Interviewer: The target is the acetolactate synthase 2 small subunit from Gammaproteobacteria: MKHTLFIVAKQRPEVLERLLRVTRHRGFSIINMQVHLNDEGLIEVNMQVQSARAVTLLSNQLDKLIDVTCCEVLNNANSAHCANE

The starting nanobody, numbered sequentially, is: QVQLQESGGGLVQAGDSLRLSCAASGRTLNIKAMGWFRQAPGKEREFVAASWAYNSYADSVKGRFTISRNNAKNTVYLQMNSLKPEDTAVYYCVASSKYLFGTLKDESGYDYWGQGTQVTVSS

Structure prediction before any mutation:
Amino acid sequence: MKHTLFIVAKQRPEVLERLLRVTRHRGFSIINMQVHLNDEGLIEVNMQVQSARAVTLLSNQLDKLIDVTCCEVLNNANSAHCANE
Amino acid sequence: QVQLQESGGGLVQAGDSLRLSCAASGRTLNIKAMGWFRQAPGKEREFVAASWAYNSYADSVKGRFTISRNNAKNTVYLQMNSLKPEDTAVYYCVASSKYLFGTLKDESGYDYWGQGTQVTVSS
């Protein structure tokens, strides 16, 4: 089962390493990954993963990371977890 | 199929405040970023502010303008304080149904545009 995640995080030295470590630990394979430092000094990550496990096991863990401000599974039609208010 | 309706524009004096509103209707479930661009007479459209997972502002408005949104109402607001004559423009509400990777400031990322509301700031 393939899923695409969009992640926004604070720019910290270890944030990308931590994202990769959690993804591996939860049993997800990374198919592709793009990372961008945006105009506001945040890291944006677009990551495609594959696993037989439910993607919520990964997205919930990533959302708990101290430097992650949002984690959203794309193409979830009713999901707007990252929308700012 | 998303329709955007701006309101709150008008004529004010330099130093005054205005609050713009933009309500989205139609197929709004997948709206991601919402924001504002503006176009002064004889000038190209320029980014003003946008909101999604973070708020972004043009340098010329930072500290004076504040973007906010009410997601339950699918409405975005622009509070414009300390207005200057150079803020005179047509203000367009914008929305995107796709994720804008890397920046909210690129107008090509917005697939829905309102009709615009005129803001005029006299000296």
């Amino acid at each position: 089962m393939k899923h695409t995640l969009f992640i926004v995080a604070k720019q910290r030295p270890e944030v990308l390493e931590r994202l990769l470590r959690v993804t591996r630990h939860r049993g997800f394979s990374i198919i592709n990954m793009q990372v961008h430092l945006n105009d506001e000094g945040l890291i944006e990550v677009n990551m495609q993963v594959q696993s037989a496990r439910a993607v919520t096991l990964l997205s919930n863990q990533l959302d708990k990371l101290i430097d992650v401000t949002c984690c959203e599974v794309l193409n979830n039609a009713n999901s707007a977890h990252c929308a700012n208010e | 199929q998303v329709q955007l309706q701006e309101s709150g524009g008008g004529l004010v004096q330099a130093g005054d405040s205005l609050r713009l509103s933009c309500a989205a209707s139609g197929r709004t479930l997948n709206i991601k970023a919402m924001g504002w661009f503006r176009q002064a007479p004889g000038k190209e459209r320029e980014f003003v502010a946008a909101s999604w997972a973070y708020n972004s502002y043009a340098d010329s408005v930072k500290g004076r303008f504040t973007i906010s949104r009410n997601n339950a109402k699918n409405t975005v607001y622009l509070q414009m304080n300390s207005l200057k004559p150079e803020d005179t423009a047509v203000y367009y509400c914008v929305a995107s149904s796709k994720y804008l990777f890397g920046t909210l400031k690129d107008e090509s990322g917005y697939d829905y545009w309102g009709q615009g509301t005129q803001v005029t700031v006299s000296s």

Designer: Every structure and binding outcome here is a prediction, with no affinity measurement behind it.

Interviewer: What does p.Tyr54Arg do? In the nanobody's CDR2, Tyr54 lies against target Asn38, Glu40 and Leu42 and hydrogen-bonds to Glu44.

Designer: Predicted affinity falls sharply, and the mutant has no reliable docking. Arginine might seem suited to those glutamates, but the patch probably needs the ring's flat surface. The starting design remains the baseline.

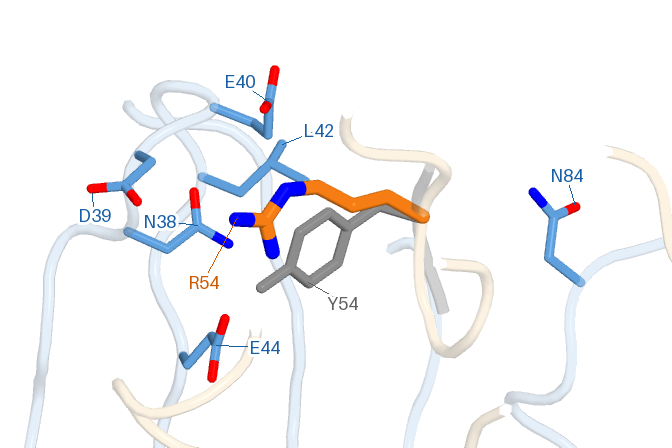
The p.Tyr54Arg mutant overlaid on the earlier pose near Asn38, Glu40, Leu42 and Glu44, with the old side chain gray, the new one orange and target residues blue. Only one of the repeated predictions is pictured each time, with dashes for its possible hydrogen bonds; the description keeps to bonds found in a majority of the models.

Interviewer: How about p.Asn30Ile, p.Trp52Tyr and p.Ala53Val together? Asn30 in CDR1 has no lasting contact. In CDR2, Trp52 rests on target Phe6 and Cys82 and pairs backbones with Asn84, while Ala53 grazes Val8, Cys70, Cys82 and Asn84.

Designer: This mutant outperforms the start in silico and becomes the baseline. Ile30 meets target Asn78, Ser79 and Ala80. Tyr52 keeps the backbone pairing and hydrogen-bonds to target Glu44, which Tyr54 releases. Val53 nestles against target Phe6, Val8 and Cys82. Fuller nonpolar packing may help, though no single substitution can take the credit.

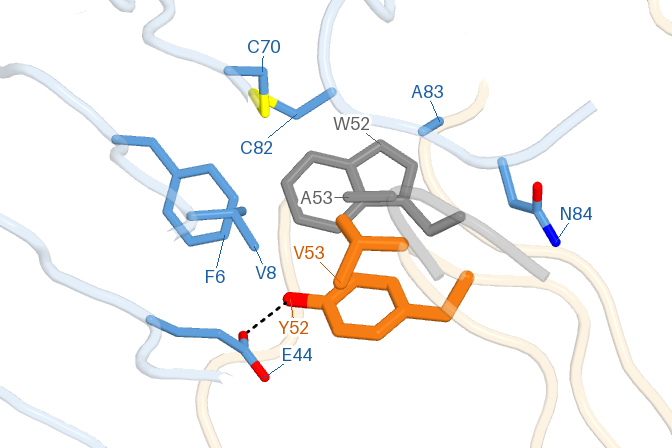
The p.Trp52Tyr and p.Ala53Val substitutions near target Phe6, Val8, Glu44, Cys82 and Asn84.

Interviewer: And p.Phe101Met in CDR3? The ring covers target strand residues Gln34, Val35, His36, Glu44, Val45 and Asn46.

Designer: It is predicted to boost binding, so Met101 joins the baseline. Methionine trades target His36 for Phe6 and keeps the rest. Its flexible, nonpolar chain probably follows the strand surface more closely than a rigid ring.

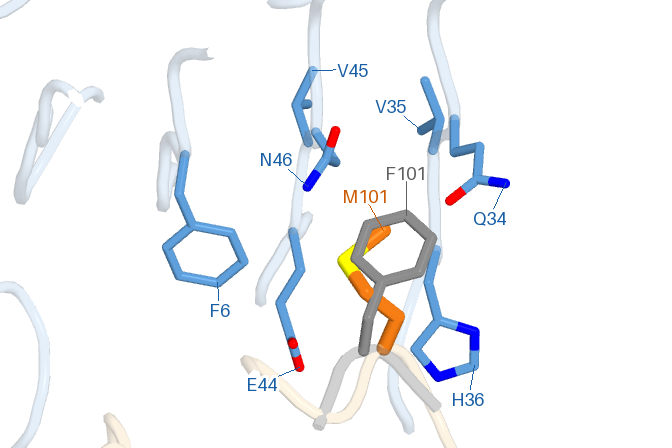
The p.Phe101Met substitution beside target Phe6, Gln34 to His36 and Glu44 to Asn46.

Interviewer: What about p.Ile31Leu, p.Tyr52Phe and p.Tyr99Pro? Ile31 brushes target Ala83, and Tyr52 bonds to Glu44 and Asn84. Tyr99, in CDR3, contacts target Phe6, Glu72, Leu74, Cys82 and Ala83, hydrogen-bonding to Glu72 and the backbone of the last two.

Designer: The mutant ranks far lower, and the nanobody shifts. Phe52 rests on target Phe6 without the old bonds, Pro99 hardly reaches the target, and binder Lys32 loses its salt bridge to target Glu72. Removing both tyrosines plausibly loosens the interface.

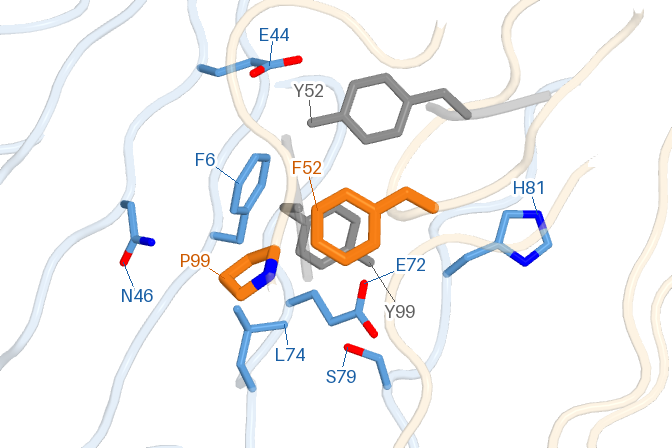
The p.Tyr99Pro and p.Tyr52Phe substitutions near target Phe6, Glu44, Glu72 and Leu74.

Interviewer: How do p.Tyr54Trp, p.Asn55Ser and p.Tyr99His fare? Tyr54 covers target Asn38, Glu40 and Leu42, Asn55 skims Asn84, and Tyr99 links Phe6 and Glu72 with the target's C-terminal tail.

Designer: They are predicted to bind worse than the baseline. Trp54 adds target Val8 and Glu44, and Ser55 still only skims Asn84. His99 keeps target Phe6 and the Glu72 bond but loses Leu74, Cys82 and Ala83. Its shorter reach may be the cost, though the substitutions aren't separated.

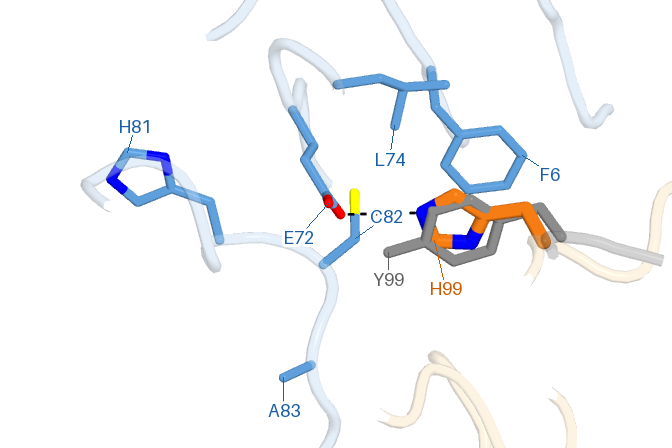
The p.Tyr99His substitution near target Phe6, Glu72, Leu74, Cys82 and Ala83.

Interviewer: What happens with p.Ile31Leu alone, at that CDR1 position brushing target Ala83?

Designer: Predicted affinity is essentially unchanged, and the baseline stays. Leu31 brushes target Ala80 instead. This peripheral site seems indifferent to the swap, suggesting that the earlier drop alongside p.Tyr52Phe and p.Tyr99Pro came from those substitutions.

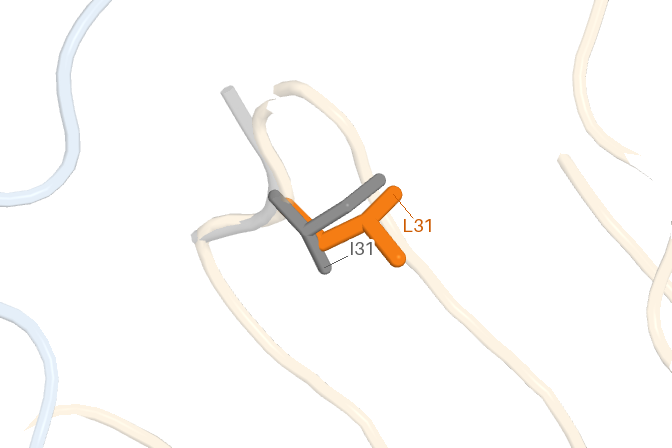
The p.Ile31Leu substitution, with no target residue near enough to draw.

Interviewer: Take p.Ile30Asn, p.Val53Ala and p.Tyr99Arg. Ile30 now touches target His81, Val53 sits against Phe6, Val8 and Cys82, and Tyr99 bonds to Glu72 and the tail.

Designer: That combination underperforms in silico. Asn30 makes no lasting contact, and Ala53 reaches only target Cys70 and Cys82. Arg99 forms a salt bridge with target Glu72 and touches Leu74, but lets go of the tail. The charge pair apparently cannot repay the combined losses.

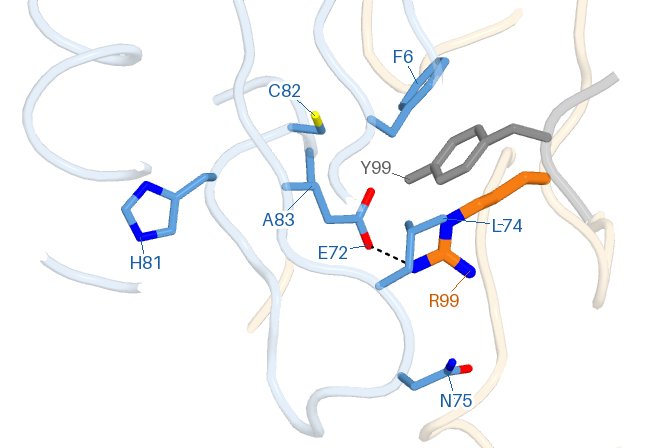
The p.Tyr99Arg substitution near target Phe6, Glu72, Leu74 and Cys82.

Interviewer: What of p.Ile31Asn, p.Lys32Ile and p.Tyr52Arg? Ile31 is marginal, Lys32 pairs with target Glu72, and Tyr52 holds target Glu44 and Asn84.

Designer: They are predicted to diminish binding greatly, with no dependable complex to inspect. Isoleucine cannot form the salt bridge, and arginine may fit poorly in the ring's place, but the blame can't be divided.

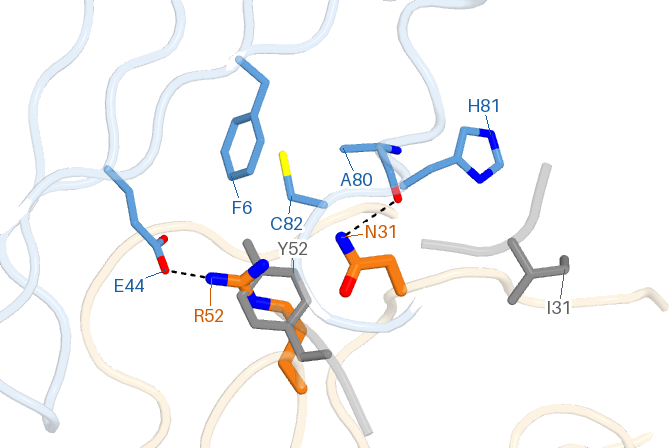
The p.Tyr52Arg and p.Ile31Asn substitutions with target Phe6, Glu44 and Ala80 to Cys82.

Interviewer: And p.Gly102Thr? This CDR3 glycine makes only glancing contact with target His36.

Designer: Predicted affinity falls steeply, and no convincing binding mode emerges. So faint a contact doesn't explain that. Glycine may permit a backbone turn, or a close approach to the target, that a side chain prevents.

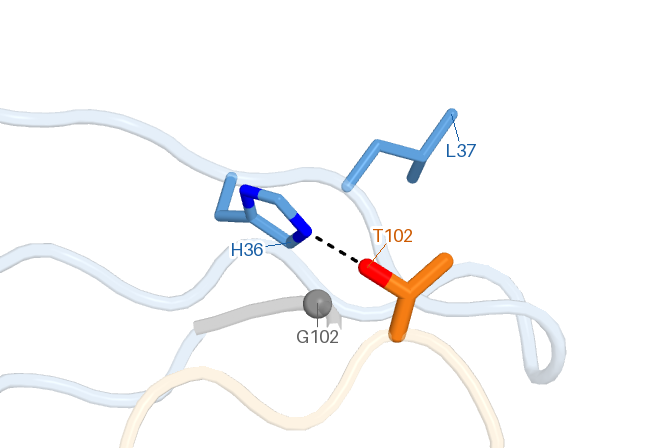
The p.Gly102Thr substitution beside target His36 and Leu37.

Interviewer: Consider p.Tyr54Asn, p.Tyr99Trp and p.Gly102Lys. The old residues meet the target around Leu42, Glu72 and His36, respectively.

Designer: This mutant ranks much lower, and its placement is uncertain. Losing the glycine could suffice, judging by threonine there. Asparagine also offers less surface and tryptophan lacks the hydroxyl, but their separate effects are unknown.

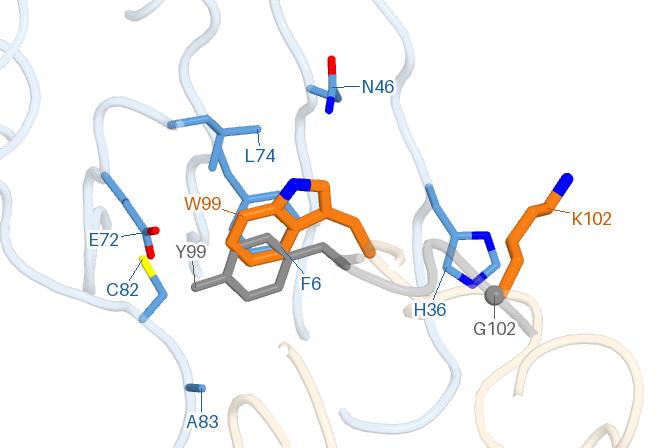
The p.Tyr99Trp and p.Gly102Lys substitutions overlaid on the earlier pose near target Phe6, His36, Glu72 and Leu74.

Interviewer: How about p.Lys32Ser, p.Met101Leu and p.Gly102Ser? Lys32 pairs with target Glu72, Met101 spreads over Phe6 and the neighboring strands, and Gly102 sits by His36.

Designer: The mutant is predicted to bind far worse, without a trustworthy pose. Even serine may be too much at position 102, though the missing lysine charge or leucine's branched shape could also matter.

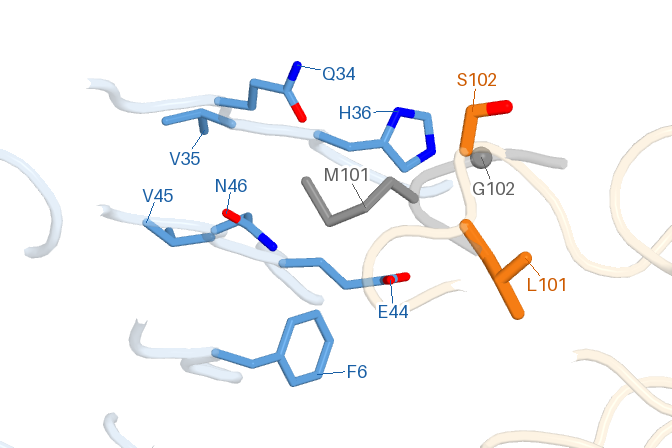
The p.Met101Leu and p.Gly102Ser substitutions overlaid on the earlier pose near target Phe6, His36 and Glu44 to Asn46.

Interviewer: What does p.Tyr99Arg do by itself, replacing the ring that touches target Phe6, Glu72, Leu74, Cys82 and Ala83?

Designer: It underperforms badly in silico, and the nanobody moves. Arg99 keeps target Phe6 and Leu74 and pairs with Glu72, but loses the tail. Binder Lys32 loses Glu72 too, so arginine may merely displace an existing salt bridge. The contacts don't explain why it fares less badly alongside p.Ile30Asn and p.Val53Ala.

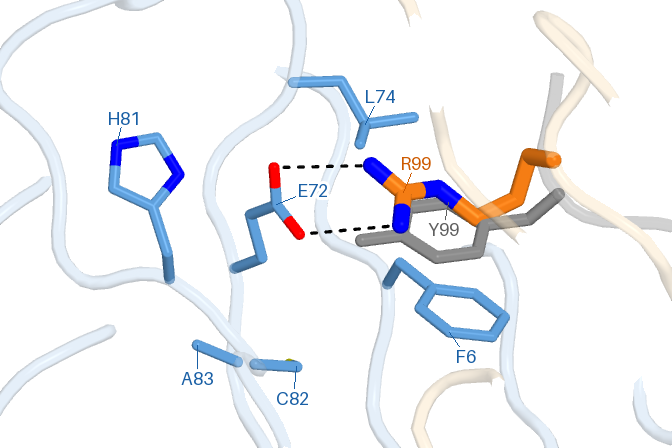
The p.Tyr99Arg substitution with target Phe6, Glu72, Leu74, Cys82 and Ala83.

Interviewer: And p.Tyr52His, where the tyrosine leans on target Glu44, hydrogen-bonds to it and pairs backbones with Asn84?

Designer: Predicted affinity falls a long way as the pose changes. His52 rests on target Phe6 and loses both partners, much as Phe52 does. Tyrosine's length and hydroxyl probably let it reach Glu44 while its backbone stays by the tail.

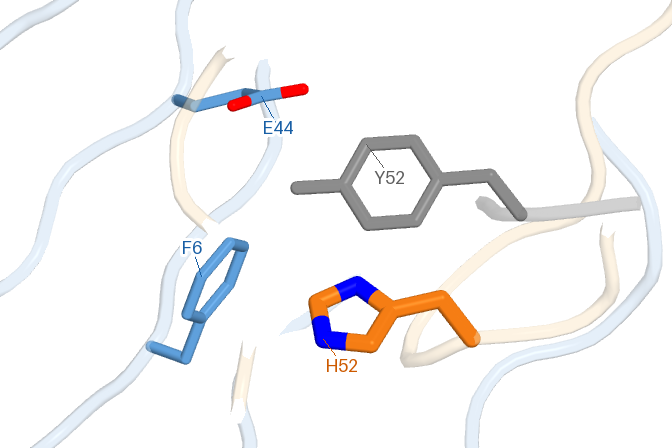
The p.Tyr52His substitution near target Phe6 and Glu44.

Interviewer: What about p.Ile30Leu, p.Tyr54Trp and p.Tyr99Lys? Ile30 touches target His81, Tyr54 covers Asn38, Glu40 and Leu42, and Tyr99 spans Phe6, Glu72 and the tail.

Designer: They rank far below the baseline, with no credible docking. Lys99 is a reasonable suspect, since arginine there also trades the ring for a positive charge, but the other substitutions may contribute.

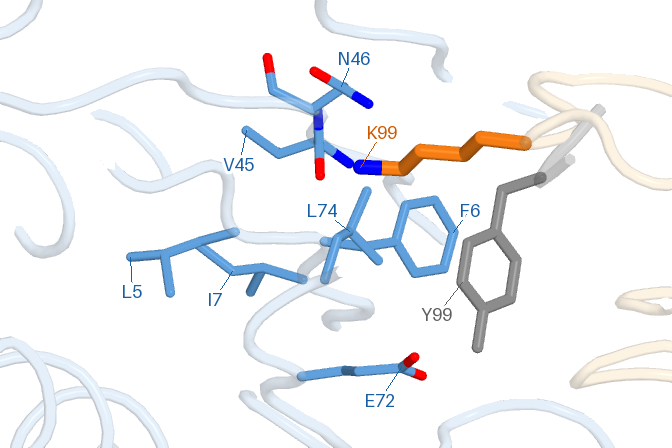
The p.Tyr99Lys substitution overlaid on the earlier pose near target Phe6, Asn46, Glu72 and Leu74.

Interviewer: How does p.Tyr99Phe compare? It removes the hydroxyl from the residue that hydrogen-bonds to target Glu72, Cys82 and Ala83.

Designer: It is predicted to diminish binding. Phe99 still lies against target Phe6, Glu72, Leu74 and Cys82, but the hydrogen bonds disappear. The drop is milder than with arginine alone, suggesting that ring and hydroxyl each contribute.

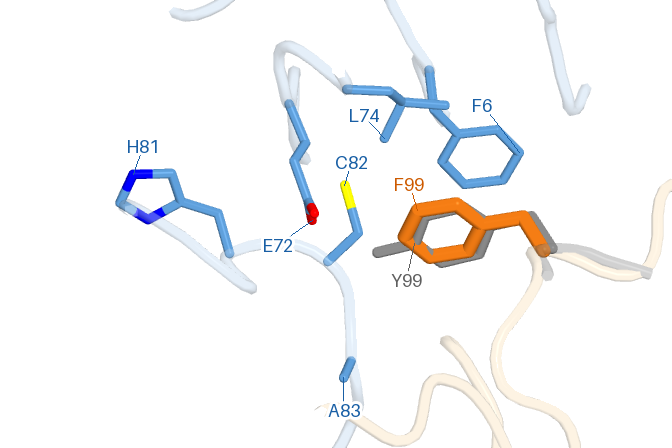
The p.Tyr99Phe substitution beside target Phe6, Glu72, Leu74, Cys82 and Ala83.

Interviewer: What do p.Ile31Leu, p.Asn55Trp and p.Asp106Glu give? Ile31 grazes target Ala83, Asn55 grazes Asn84, and Asp106 in CDR3 has no regular partner.

Designer: Predicted affinity rises, and all three enter the baseline. Trp55 lies against target Asn84, while Leu31 stays marginal and Glu106 unengaged. The broad indole covering the tail is the likeliest reason, although it is never tested alone.

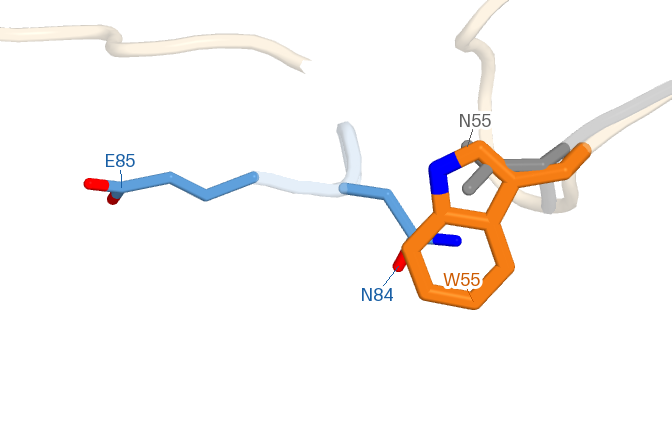
The p.Asn55Trp substitution beside target Asn84 and Glu85.

Interviewer: And p.Tyr52Lys, p.Tyr54Glu and p.Gly102Gln? Tyr52 holds target Glu44 and Asn84, Tyr54 covers Asn38, Glu40 and Leu42, and Gly102 borders His36.

Designer: The mutant underperforms heavily in silico and has no reliable pose. Both rings and the glycine are gone, and Glu54 would face the target's own glutamates. Any of these could be responsible.

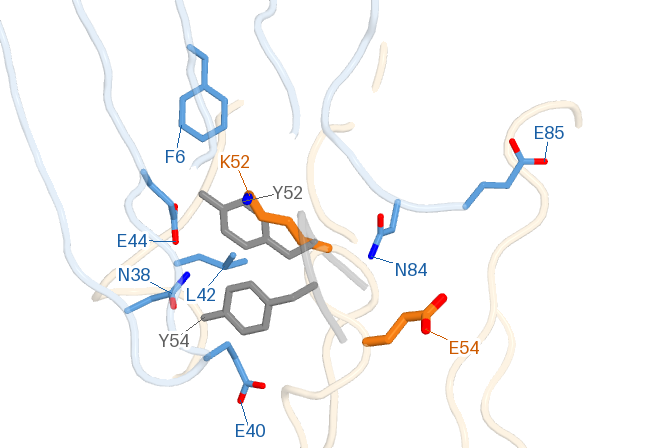
The p.Tyr52Lys and p.Tyr54Glu substitutions overlaid on the earlier pose near target Glu40, Leu42, Glu44 and Asn84.

Interviewer: Which design comes out best overall?

Designer: The one carrying p.Asn30Ile, p.Ile31Leu, p.Trp52Tyr, p.Ala53Val, p.Asn55Trp, p.Phe101Met and p.Asp106Glu. It ranks far higher than the start, with a confidently modelled interface.

Its sequence is: QVQLQESGGGLVQAGDSLRLSCAASGRTLILKAMGWFRQAPGKEREFVAASYVYWSYADSVKGRFTISRNNAKNTVYLQMNSLKPEDTAVYYCVASSKYLMGTLKEESGYDYWGQGTQVTVSS

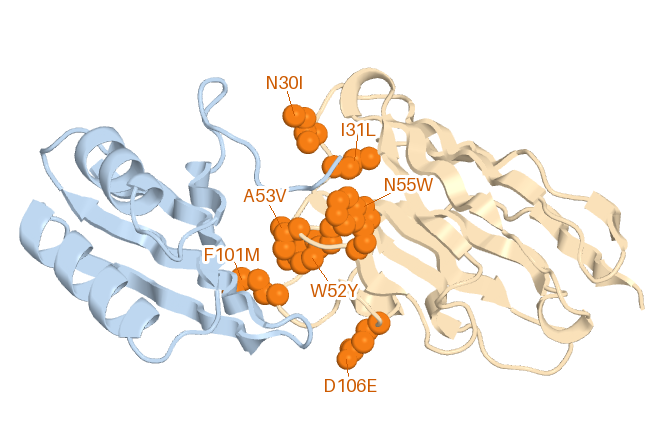
The whole final complex, with the target pale blue, the nanobody pale orange and side chains that differ from the start as orange spheres.

Interviewer: So what does this target want from a binder?

Designer: The predictions favor covering the strand surface around target Phe6 while holding the C-terminal tail. The nanobody's Tyr52 and Tyr99 do that linking, each using a ring for packing and a hydroxyl for a target glutamate, Glu44 and Glu72 respectively. Position 101 favors flexible, nonpolar methionine over phenylalanine, position 102 favors glycine, and position 54 suits tyrosine against target Asn38, Glu40 and Leu42.

With less certainty, since they change only in groups, the predictions favor Val53 against target Phe6, Val8 and Cys82, Ile30 and Trp55 along the tail, and Lys32 opposite target Glu72.

They disfavor adding a side chain at 102, removing the hydroxyl at 99, and exchanging the interface tyrosines for charged residues, even where a nearby target glutamate seems to invite arginine or lysine.